# An antibody against the helices and loops of holo-ACP synthase

A phenylalanine on a helix, with charged side chains for neighbours, marked the site addressed on holo-ACP synthase from *Faecalibaculum rodentium*. The binder was an antibody Fv. All structures were computed, and every verdict on binding came from a predicted interface rather than a measurement.

Target sequence: MIEGTGCDLVRISRIDRYLDQLETRILSQADRRLAAGFSRKRRLEFAAGRFALKESLVKAFHGTRTAGSFLIETGESGQPVVVGERLRISCSVSHDGEYAMAWVVVES

Starting antibody: VH: EVQLVESGGGLVQPGGSLRLSCAASGFNVRDYSMHWVRQAPGKGLEWVASIDVELGMTYYADSVKGRFTISADTSKNTAYLQMNSLRAEDTAVYYCARSYSDFNDSFAYWGQGTLVTVSS VL: DIQMTQSPSSLSASVGDRVTITCRASQSIGNNLAWYQQKPGKAPKLLIYSASTLQSGVPSRFSGSRSGTDFTLTISSLQPEDFATYYCQQGFSYPLTFGQGTKVEIK

Here is the predicted structure of the unmutated complex.
Amino acid sequence: MIEGTGCDLVRISRIDRYLDQLETRILSQADRRLAAGFSRKRRLEFAAGRFALKESLVKAFHGTRTAGSFLIETGESGQPVVVGERLRISCSVSHDGEYAMAWVVVES
Amino acid sequence: EVQLVESGGGLVQPGGSLRLSCAASGFNVRDYSMHWVRQAPGKGLEWVASIDVELGMTYYADSVKGRFTISADTSKNTAYLQMNSLRAEDTAVYYCARSYSDFNDSFAYWGQGTLVTVSS
Amino acid sequence: DIQMTQSPSSLSASVGDRVTITCRASQSIGNNLAWYQQKPGKAPKLLIYSASTLQSGVPSRFSGSRSGTDFTLTISSLQPEDFATYYCQQGFSYPLTFGQGTKVEIK
Repeated sequence: MIEGTGCDLVRISRIDRYLDQLETRILSQADRRLAAGFSRKRRLEFAAGRFALKESLVKAFHGTRTAGSFLIETGESGQPVVVGERLRISCSVSHDGEYAMAWVVVES
Repeated sequence: EVQLVESGGGLVQPGGSLRLSCAASGFNVRDYSMHWVRQAPGKGLEWVASIDVELGMTYYADSVKGRFTISADTSKNTAYLQMNSLRAEDTAVYYCARSYSDFNDSFAYWGQGTLVTVSS
Repeated sequence: DIQMTQSPSSLSASVGDRVTITCRASQSIGNNLAWYQQKPGKAPKLLIYSASTLQSGVPSRFSGSRSGTDFTLTISSLQPEDFATYYCQQGFSYPLTFGQGTKVEIK
């Protein structure tokens, strides 16, 4: 049963002005080490995707959860994985250089 | 230097209205969740309302839903709490607070508080 | 709603004592817990966020820990400036909620 869905679209230039701050606040230590090896363009896309994903999660949970309550890690294939949740969460992130988007489906 | 300055508190009769302001400096209110937390005399802390300007989301304690409205004016870098239909139990010091970060709703910075007294 | 149950409600202690305050969440909140100090007539001050991370400028005698839904604030050696009321707060879900507070008084 689908309990909720959410999506969000983020203009990557919105993130650019505070990329370092955003990486420190939203990425796990493992993800920060991973991103340290990226070009700035890739860092921006990665961070914008995480930002969009957290906003999508807030929407999918109907605003009942804070954005900080969601833990997101990187899977072995490079995909985002929401961890520590009782409900099944499916998500994906895409970007095209100017925008990043995320979507989330939450199922019981 | 992050600073929050509340104003607009005062004495008001039951059923009356007040608007509290929280002037922010050292950061943009667009970039952090802003909160109102109140403390009745001799009592503990009670969360009242939150706003996330970027998400366009507002949140309220059940005790104030329908009576209080949180808002922000990014051009003035100020958050507001419009309080209508005030009751005696709304008497408290009202603090404005900023979240620790976009993704952590610990209250890292607080104003000095403004007293609201609701009395006949 | 997530209830935060703090204990004790008050305690008396001497300078140099080890002080422990506990907070229990009514359900899992992960590490989404903060501790605040409040002195009379003053705004609360953030001590600890994310359950165990010390806020900048807070003395190292303060520490926080978590075991499941039980959270602990410890003051390793109480100083005269530590006599205050302490609150925990969960940041996991709305409504955001505080514990009822613990008043630490001079014995």

Numbering is sequential along each chain. The prefixes H: and L: mark the antibody's heavy and light chains, and target residues carry no prefix.

At the start, H:Phe103 lay against that phenylalanine, Phe51, and against Leu22, Ile26, Lys54 and Ala67. H:Asp31 and H:Glu54 formed salt bridges with Arg17 and Arg14 respectively, while CDR-L3 hydrogen-bonded to the loop bearing Thr64 and Thr66.

## CDR-H2 and its neighbours

Round 1 changed H:Glu54 to Arg in CDR-H2 and, in this model, appeared to leave the antibody no better or worse at binding. The arginine exchanged the Arg14 salt bridge for bridges to Asp8 and Glu55 and packed against Phe51. It also brought a positive charge close to Arg14, perhaps cancelling those gains. Glutamate was retained.

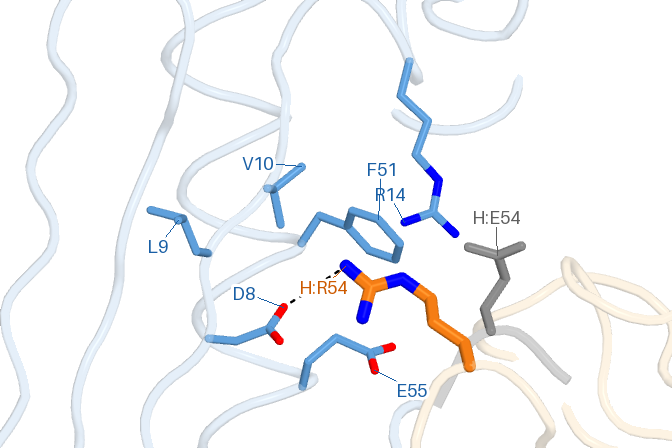
H:Glu54 to Arg, with the old side chain gray, the new one orange, and target residues including Asp8, Arg14 and Glu55 blue. The close-ups each come from a single predicted structure, whose polar contacts are dashed; the discussion ignores those that don't recur across predictions.

In round 2, H:Met57 to Thr in CDR-H2 was predicted to make a poorer binder than the running best. Methionine had only grazed Gly63, and the shorter threonine made no lasting contact. So small a change did not readily explain the result.

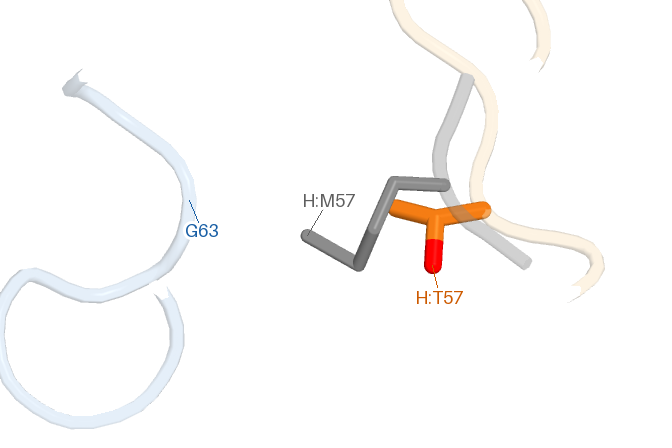
H:Met57 to Thr beside Gly63.

Given round 3's H:Tyr59 to Phe in CDR-H2 and H:Phe103 to Tyr in CDR-H3, the model expected diminished binding. H:Phe59 still rested on Gly63, but H:Tyr103 kept only Ile26 and Lys54, losing Leu22, Phe51 and Ala67. A hydroxyl may have suited this largely nonpolar spot poorly in this pose, though neither substitution was tested alone.

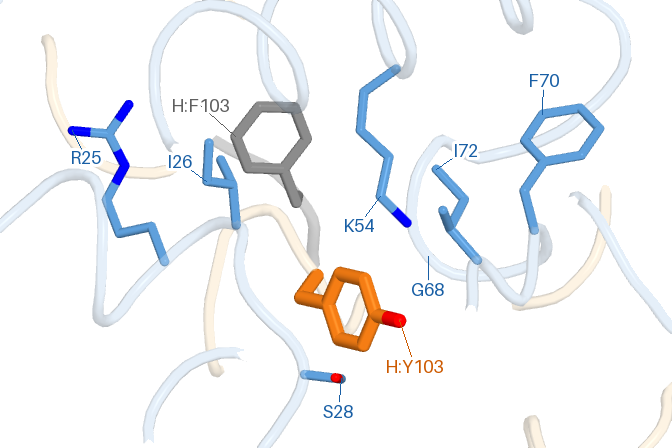
H:Phe103 to Tyr among Arg25, Ile26, Lys54 and Ile72.

## CDR-L1 and CDR-H3

Round 4 evaluated L:Asn32 to Val in CDR-L1, which helped predicted binding and became part of the running best. Both side chains merely brushed Gly68 and Ser69, so the benefit may have been indirect. Elsewhere, H:Asp31 took over the Arg14 salt bridge from H:Glu54 and added a backbone hydrogen bond to it, while H:Tyr32 settled against Tyr18.

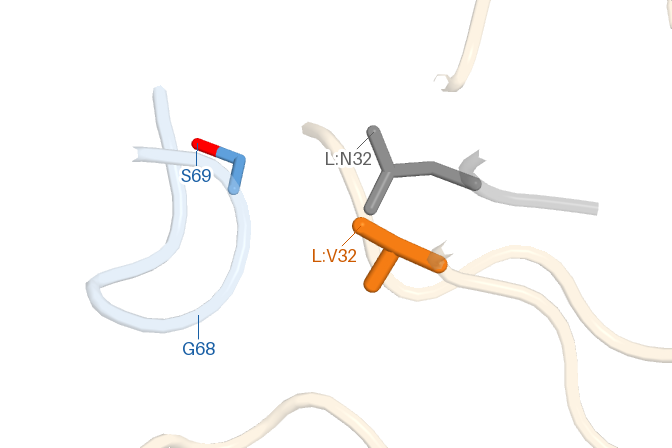
L:Asn32 to Val beside Gly68 and Ser69.

Round 5 combined H:Tyr100 to Trp and H:Phe103 to His in CDR-H3 with L:Gly91 to Arg in CDR-L3, and the modelled antibody appeared worse at binding. Tryptophan lay on Tyr18, Leu22 and Phe51, whereas tyrosine had lain on Arg25. Histidine hydrogen-bonded to Glu55 but gave up Arg25 and Gly68, and L:Arg91 preserved the backbone bond to Thr66. The loss of a salt bridge between H:Asp102 and Arg14 may have contributed.

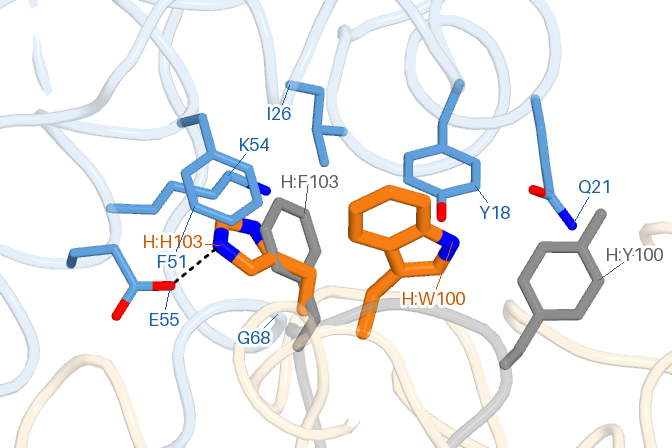
H:Phe103 to His and H:Tyr100 to Trp near Tyr18, Ile26, Phe51 and Glu55.

Against the running best, round 6's H:Tyr100 to Leu and H:Asp102 to Gly, both in CDR-H3, were predicted to give a poorer binder. Tyrosine had leaned on Arg25, and aspartate had paired with Arg14 and touched Phe51. Neither smaller replacement held any contact, and H:Asp31 lost both its salt bridges, losses that apparently outweighed a restored bridge from H:Glu54 to Arg14.

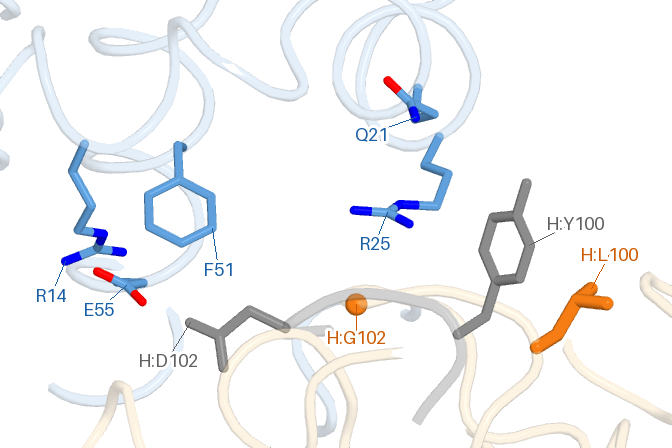
H:Asp102 to Gly and H:Tyr100 to Leu near Arg14, Arg25 and Phe51.

## The Arg14 flank and the Thr66 loop

With H:Glu54 to Leu in round 7, the model expected weaker binding. Glutamate had rested against Arg14, whereas leucine only skimmed Phe51 in a shifted pose. H:Asp31 let go of Arg14, and H:Arg30 approached the like-charged Arg17. The antibody seemed to have surrendered polar contacts for little nonpolar packing.

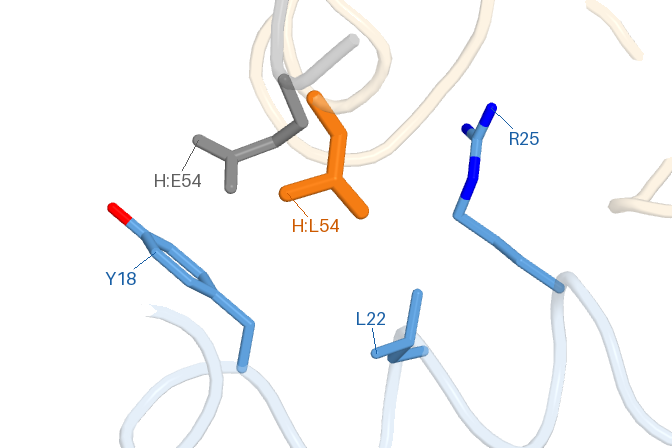
H:Glu54 to Leu near Tyr18, Leu22 and Arg25, with the old binder laid onto the new pose.

Round 8 tested H:Asn104 to Val in CDR-H3 with L:Tyr94 to Lys in CDR-L3, which badly hurt predicted binding. Valine packed against Arg25, whereas asparagine had scarcely reached Thr66. Lysine kept the backbone bond to Thr64 but lost the ring's packing on Arg65 and Thr66. That was a plausible cost, although H:Asp102 also parted from Arg14 and Phe51.

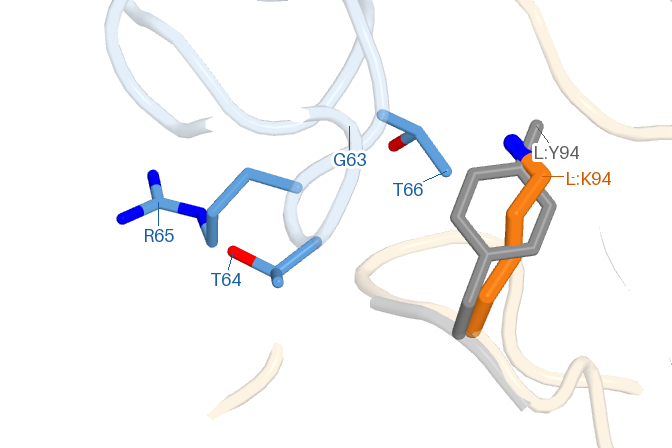
L:Tyr94 to Lys beside Gly63, Thr64, Arg65 and Thr66.

In round 9, H:Asp31 to Leu in CDR-H1 appeared to worsen modelled binding. The pose shifted, and leucine replaced the bridges to Arg14 and Arg17 with packing on Tyr18 and Gln21 and a backbone hydrogen bond to Arg25. This apparently did not compensate, as H:Tyr32, H:Tyr100 and H:Asp102 also lost contacts.

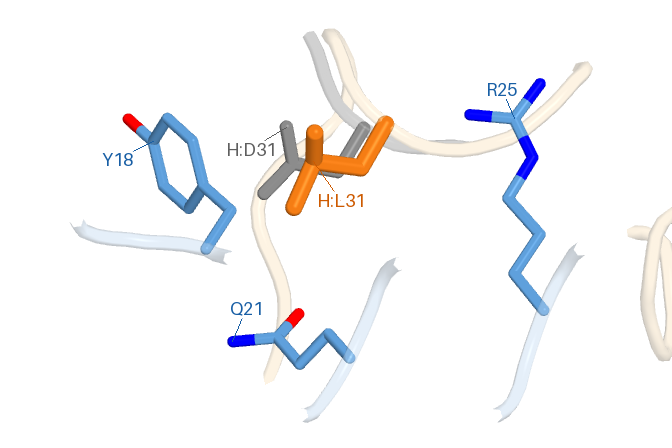
H:Asp31 to Leu near Tyr18, Gln21 and Arg25, with the old binder laid onto the new pose.

Round 10 brought together H:Asp31 to Leu, H:Glu54 to Leu and L:Tyr94 to Trp, and was predicted to give a better binder. All three were carried forward. In a shifted pose, H:Leu31 covered Tyr18, Gln21 and Leu22, while H:Leu54 met Leu22 and Phe51 and made a backbone hydrogen bond to Arg14. Tryptophan retained the Thr64 bond and the Thr66 packing.

Each leucine had been unfavorable alone. Together they may have replaced charge pairing with a shared nonpolar patch around Leu22, although the tryptophan's contribution could not be separated.

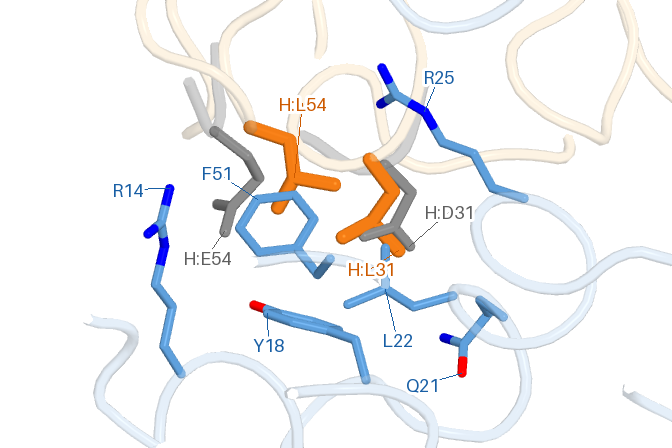
H:Asp31 to Leu and H:Glu54 to Leu near Tyr18, Leu22 and Phe51, with the old binder laid onto the new pose.

Given L:Phe92 to Leu in CDR-L3, the model expected diminished binding in round 11. Leucine reproduced the packing on Arg65 and Ser69 and the hydrogen bonds to Thr66, so local contacts offered no explanation. Farther away, H:Phe103 lost Phe51 and Ala67.

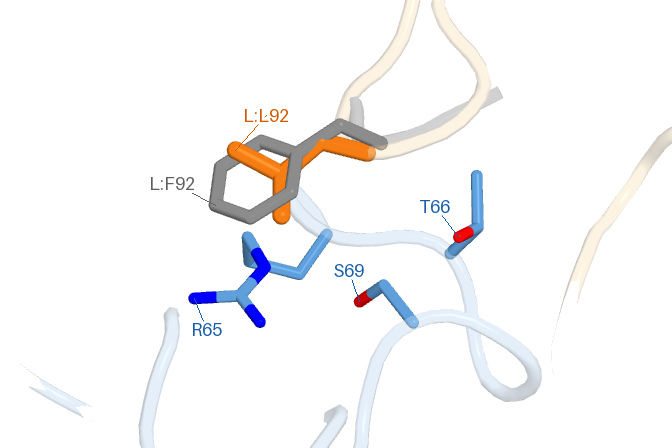
L:Phe92 to Leu beside Arg65, Thr66 and Ser69.

Round 12 evaluated H:Leu31 to Glu, H:Asp102 to Ser and L:Phe92 to Ile, which greatly hurt predicted binding. Glutamate held only Gln21, abandoning Tyr18, Leu22 and Arg25, and serine lost the aspartate's backbone bond with Thr24. Isoleucine kept the phenylalanine's contacts. Disruption of the nonpolar patch was one possible cause.

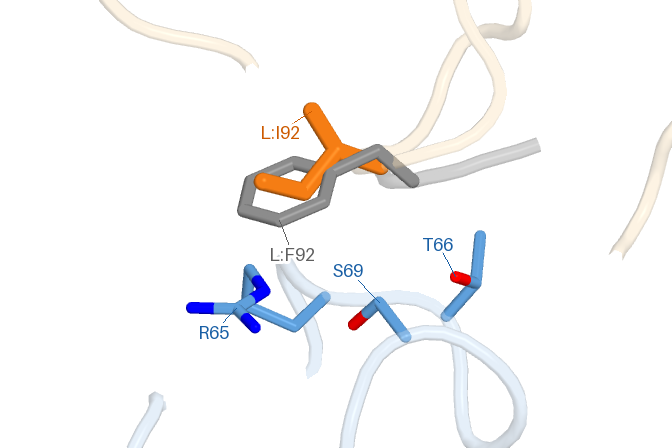
L:Phe92 to Ile beside Arg65, Thr66 and Ser69.

## Around Arg25 and Ile26

Round 13 changed H:Asp52 to Phe and H:Leu54 to Pro in CDR-H2 and H:Ser101 to Arg in CDR-H3, and the modelled antibody appeared far worse at binding. Phenylalanine forfeited the aspartate's salt bridge to Arg25, while proline kept Phe51 but lost Leu22 and the bond to Arg14. Arginine, like serine, made only glancing contacts. Either CDR-H2 loss could have mattered.

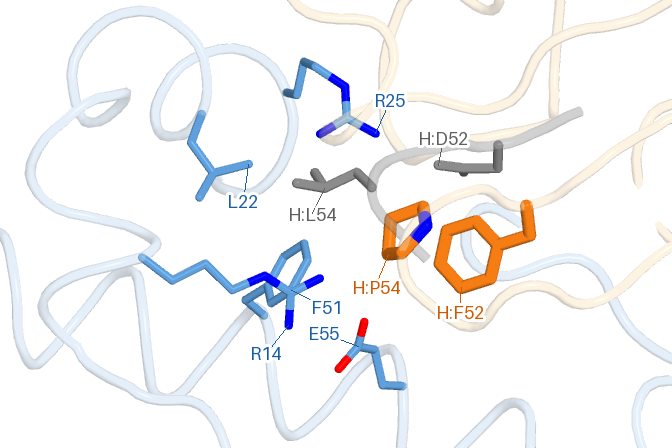
H:Leu54 to Pro and H:Asp52 to Phe near Arg14, Leu22, Arg25 and Phe51.

In round 14, H:Leu31 to Ile with L:Trp94 to Thr was predicted to make a much poorer binder than the running best. Isoleucine kept most of leucine's contacts, packing on Arg25 instead of Leu22. Threonine lost both the Thr64 bond and the Thr66 packing, making it the likelier cause. H:Phe103 also lost its packing on Arg25, Phe51 and Lys54.

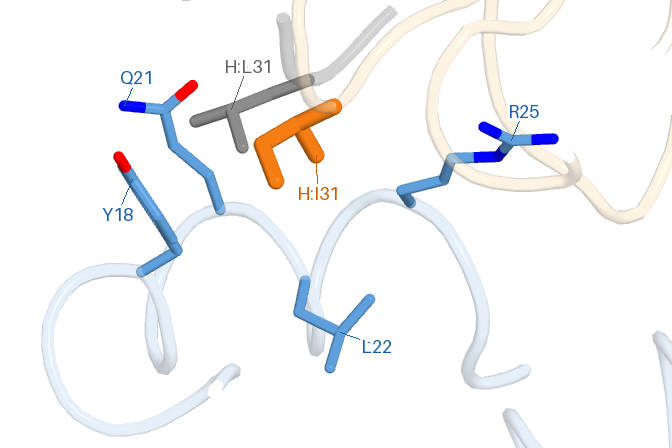
H:Leu31 to Ile among Tyr18, Gln21, Leu22 and Arg25.

Given H:Asp52 to Gly, H:Ser101 to Ala and H:Phe103 to Val in round 15, the model expected reduced binding. Alanine gained packing on Arg25, but glycine removed the salt bridge to it. Valine hardly reached Gly68, whereas phenylalanine had made backbone bonds with Arg25 and Gly68 and lain among Ile26, Phe51, Lys54 and Ala67. It was probably too small for that space.

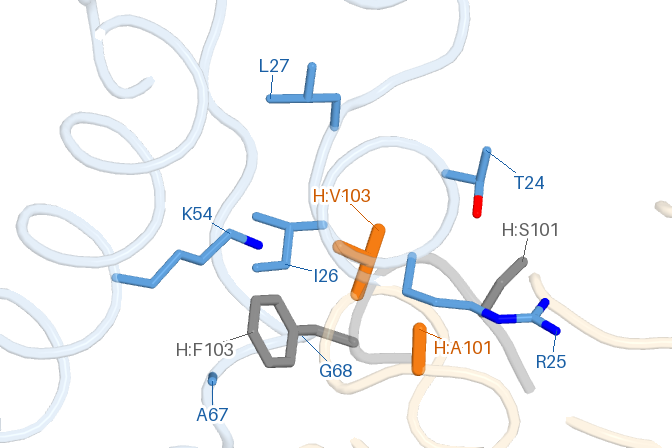
H:Phe103 to Val and H:Ser101 to Ala near Arg25, Ile26, Lys54 and Gly68.

Round 16 tested H:Leu31 to Ile with H:Phe103 to Tyr, which helped predicted binding and gave a new running best. Isoleucine again traded Leu22 for Arg25. Tyrosine kept Ile26 but left Phe51 and Lys54 for Leu27, Ser28 and Leu71, hydrogen-bonding to the backbone of Ile72. H:Asp102 gained a salt bridge to Lys54, and H:Asn28 and H:Tyr32 engaged Gln21.

Unlike in round 3, the hydroxyl had found a partner. That might explain the different outcome, though neither substitution was isolated.

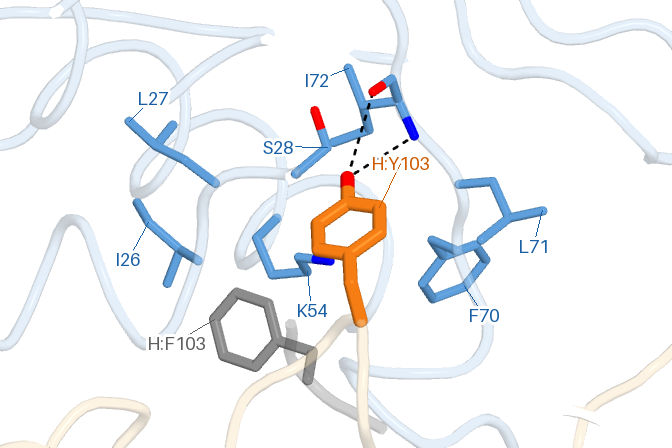
H:Phe103 to Tyr near Ile26, Leu27, Ser28, Leu71 and Ile72, with the old binder laid onto the new pose.

Round 17 combined H:Phe27 to Met in CDR-H1, H:Leu54 to Tyr in CDR-H2 and H:Asp105 to Leu in CDR-H3, and appeared to worsen modelled binding. Methionine lost a faint touch on Gln21, and leucine packed on Thr66 instead of Gly68. Tyrosine gained Ile15 and hydrogen bonds to Arg14 but released Arg25. Losing the bridge from H:Asp102 to Lys54 and some CDR-H1 contacts may have outweighed the gains.

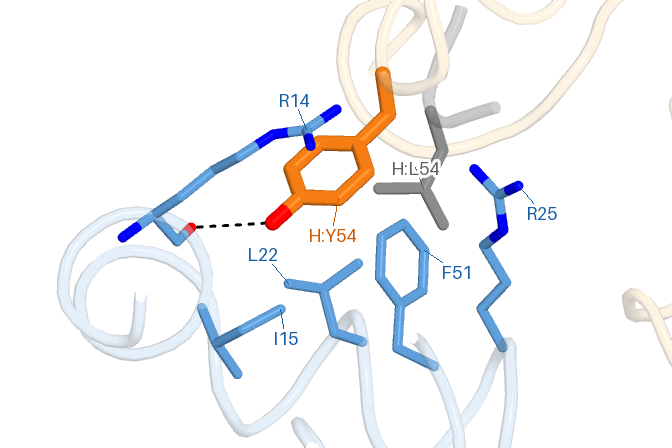
H:Leu54 to Tyr among Arg14, Ile15, Leu22, Arg25 and Phe51.

In round 18, H:Asn28 to Gln in CDR-H1, with H:Asp102 to Leu and L:Trp94 to Gln, was predicted to leave a far poorer binder. H:Gln28 kept the bond to Gln21 and added packing. Leucine still lay against Arg25 and Lys54 but could not pair with their charges, and L:Gln94 lost the Thr66 packing. H:Tyr103 also lost its bond to Ile72, so several losses probably combined.

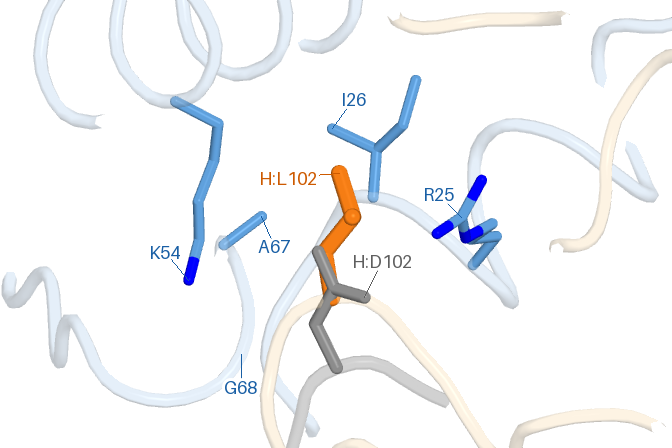
H:Asp102 to Leu among Arg25, Ile26, Lys54, Ala67 and Gly68.

## The whole interface

The best design overall came from round 16 and was predicted to bind far better than the starting antibody, with a confidently modelled interface. It carried H:Asp31 to Ile, H:Glu54 to Leu, H:Phe103 to Tyr, L:Asn32 to Val and L:Tyr94 to Trp.

Final antibody: VH: EVQLVESGGGLVQPGGSLRLSCAASGFNVRIYSMHWVRQAPGKGLEWVASIDVLLGMTYYADSVKGRFTISADTSKNTAYLQMNSLRAEDTAVYYCARSYSDYNDSFAYWGQGTLVTVSS VL: DIQMTQSPSSLSASVGDRVTITCRASQSIGNVLAWYQQKPGKAPKLLIYSASTLQSGVPSRFSGSRSGTDFTLTISSLQPEDFATYYCQQGFSWPLTFGQGTKVEIK

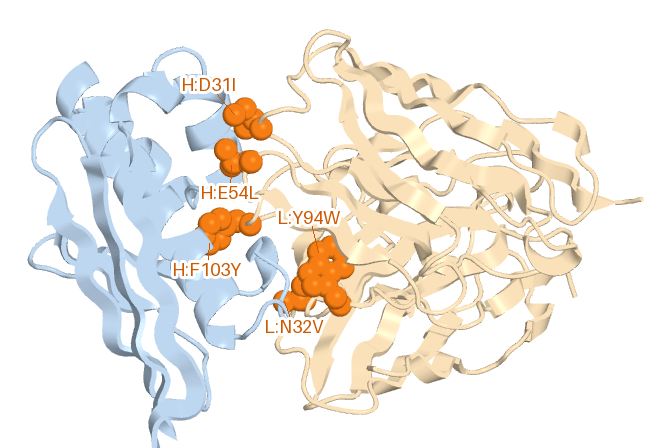
The final complex, with the target pale blue, the binder pale orange, and side chains that differ from the start as orange spheres.

The predictions favored a binder that surrounded Arg25, with aspartates at H:52 and H:102 pairing with its charge and the latter also reaching Lys54. They favored aliphatic side chains at H:31 and H:54 over Tyr18, Leu22 and Phe51, introduced together and alongside L:Trp94. At H:103 they favored a large aromatic ring, with tyrosine suitable where its hydroxyl could reach the Ile72 backbone. On the light chain, they favored valine at L:32, phenylalanine at L:92 and an aromatic residue at L:94, with CDR-L3 backbone bonds to Thr64 and Thr66.

The changes to avoid, judged mostly from combined substitutions, were removing either aspartate, putting a smaller side chain at H:103, giving up the rings at L:92 or L:94, and building only half of the nonpolar patch.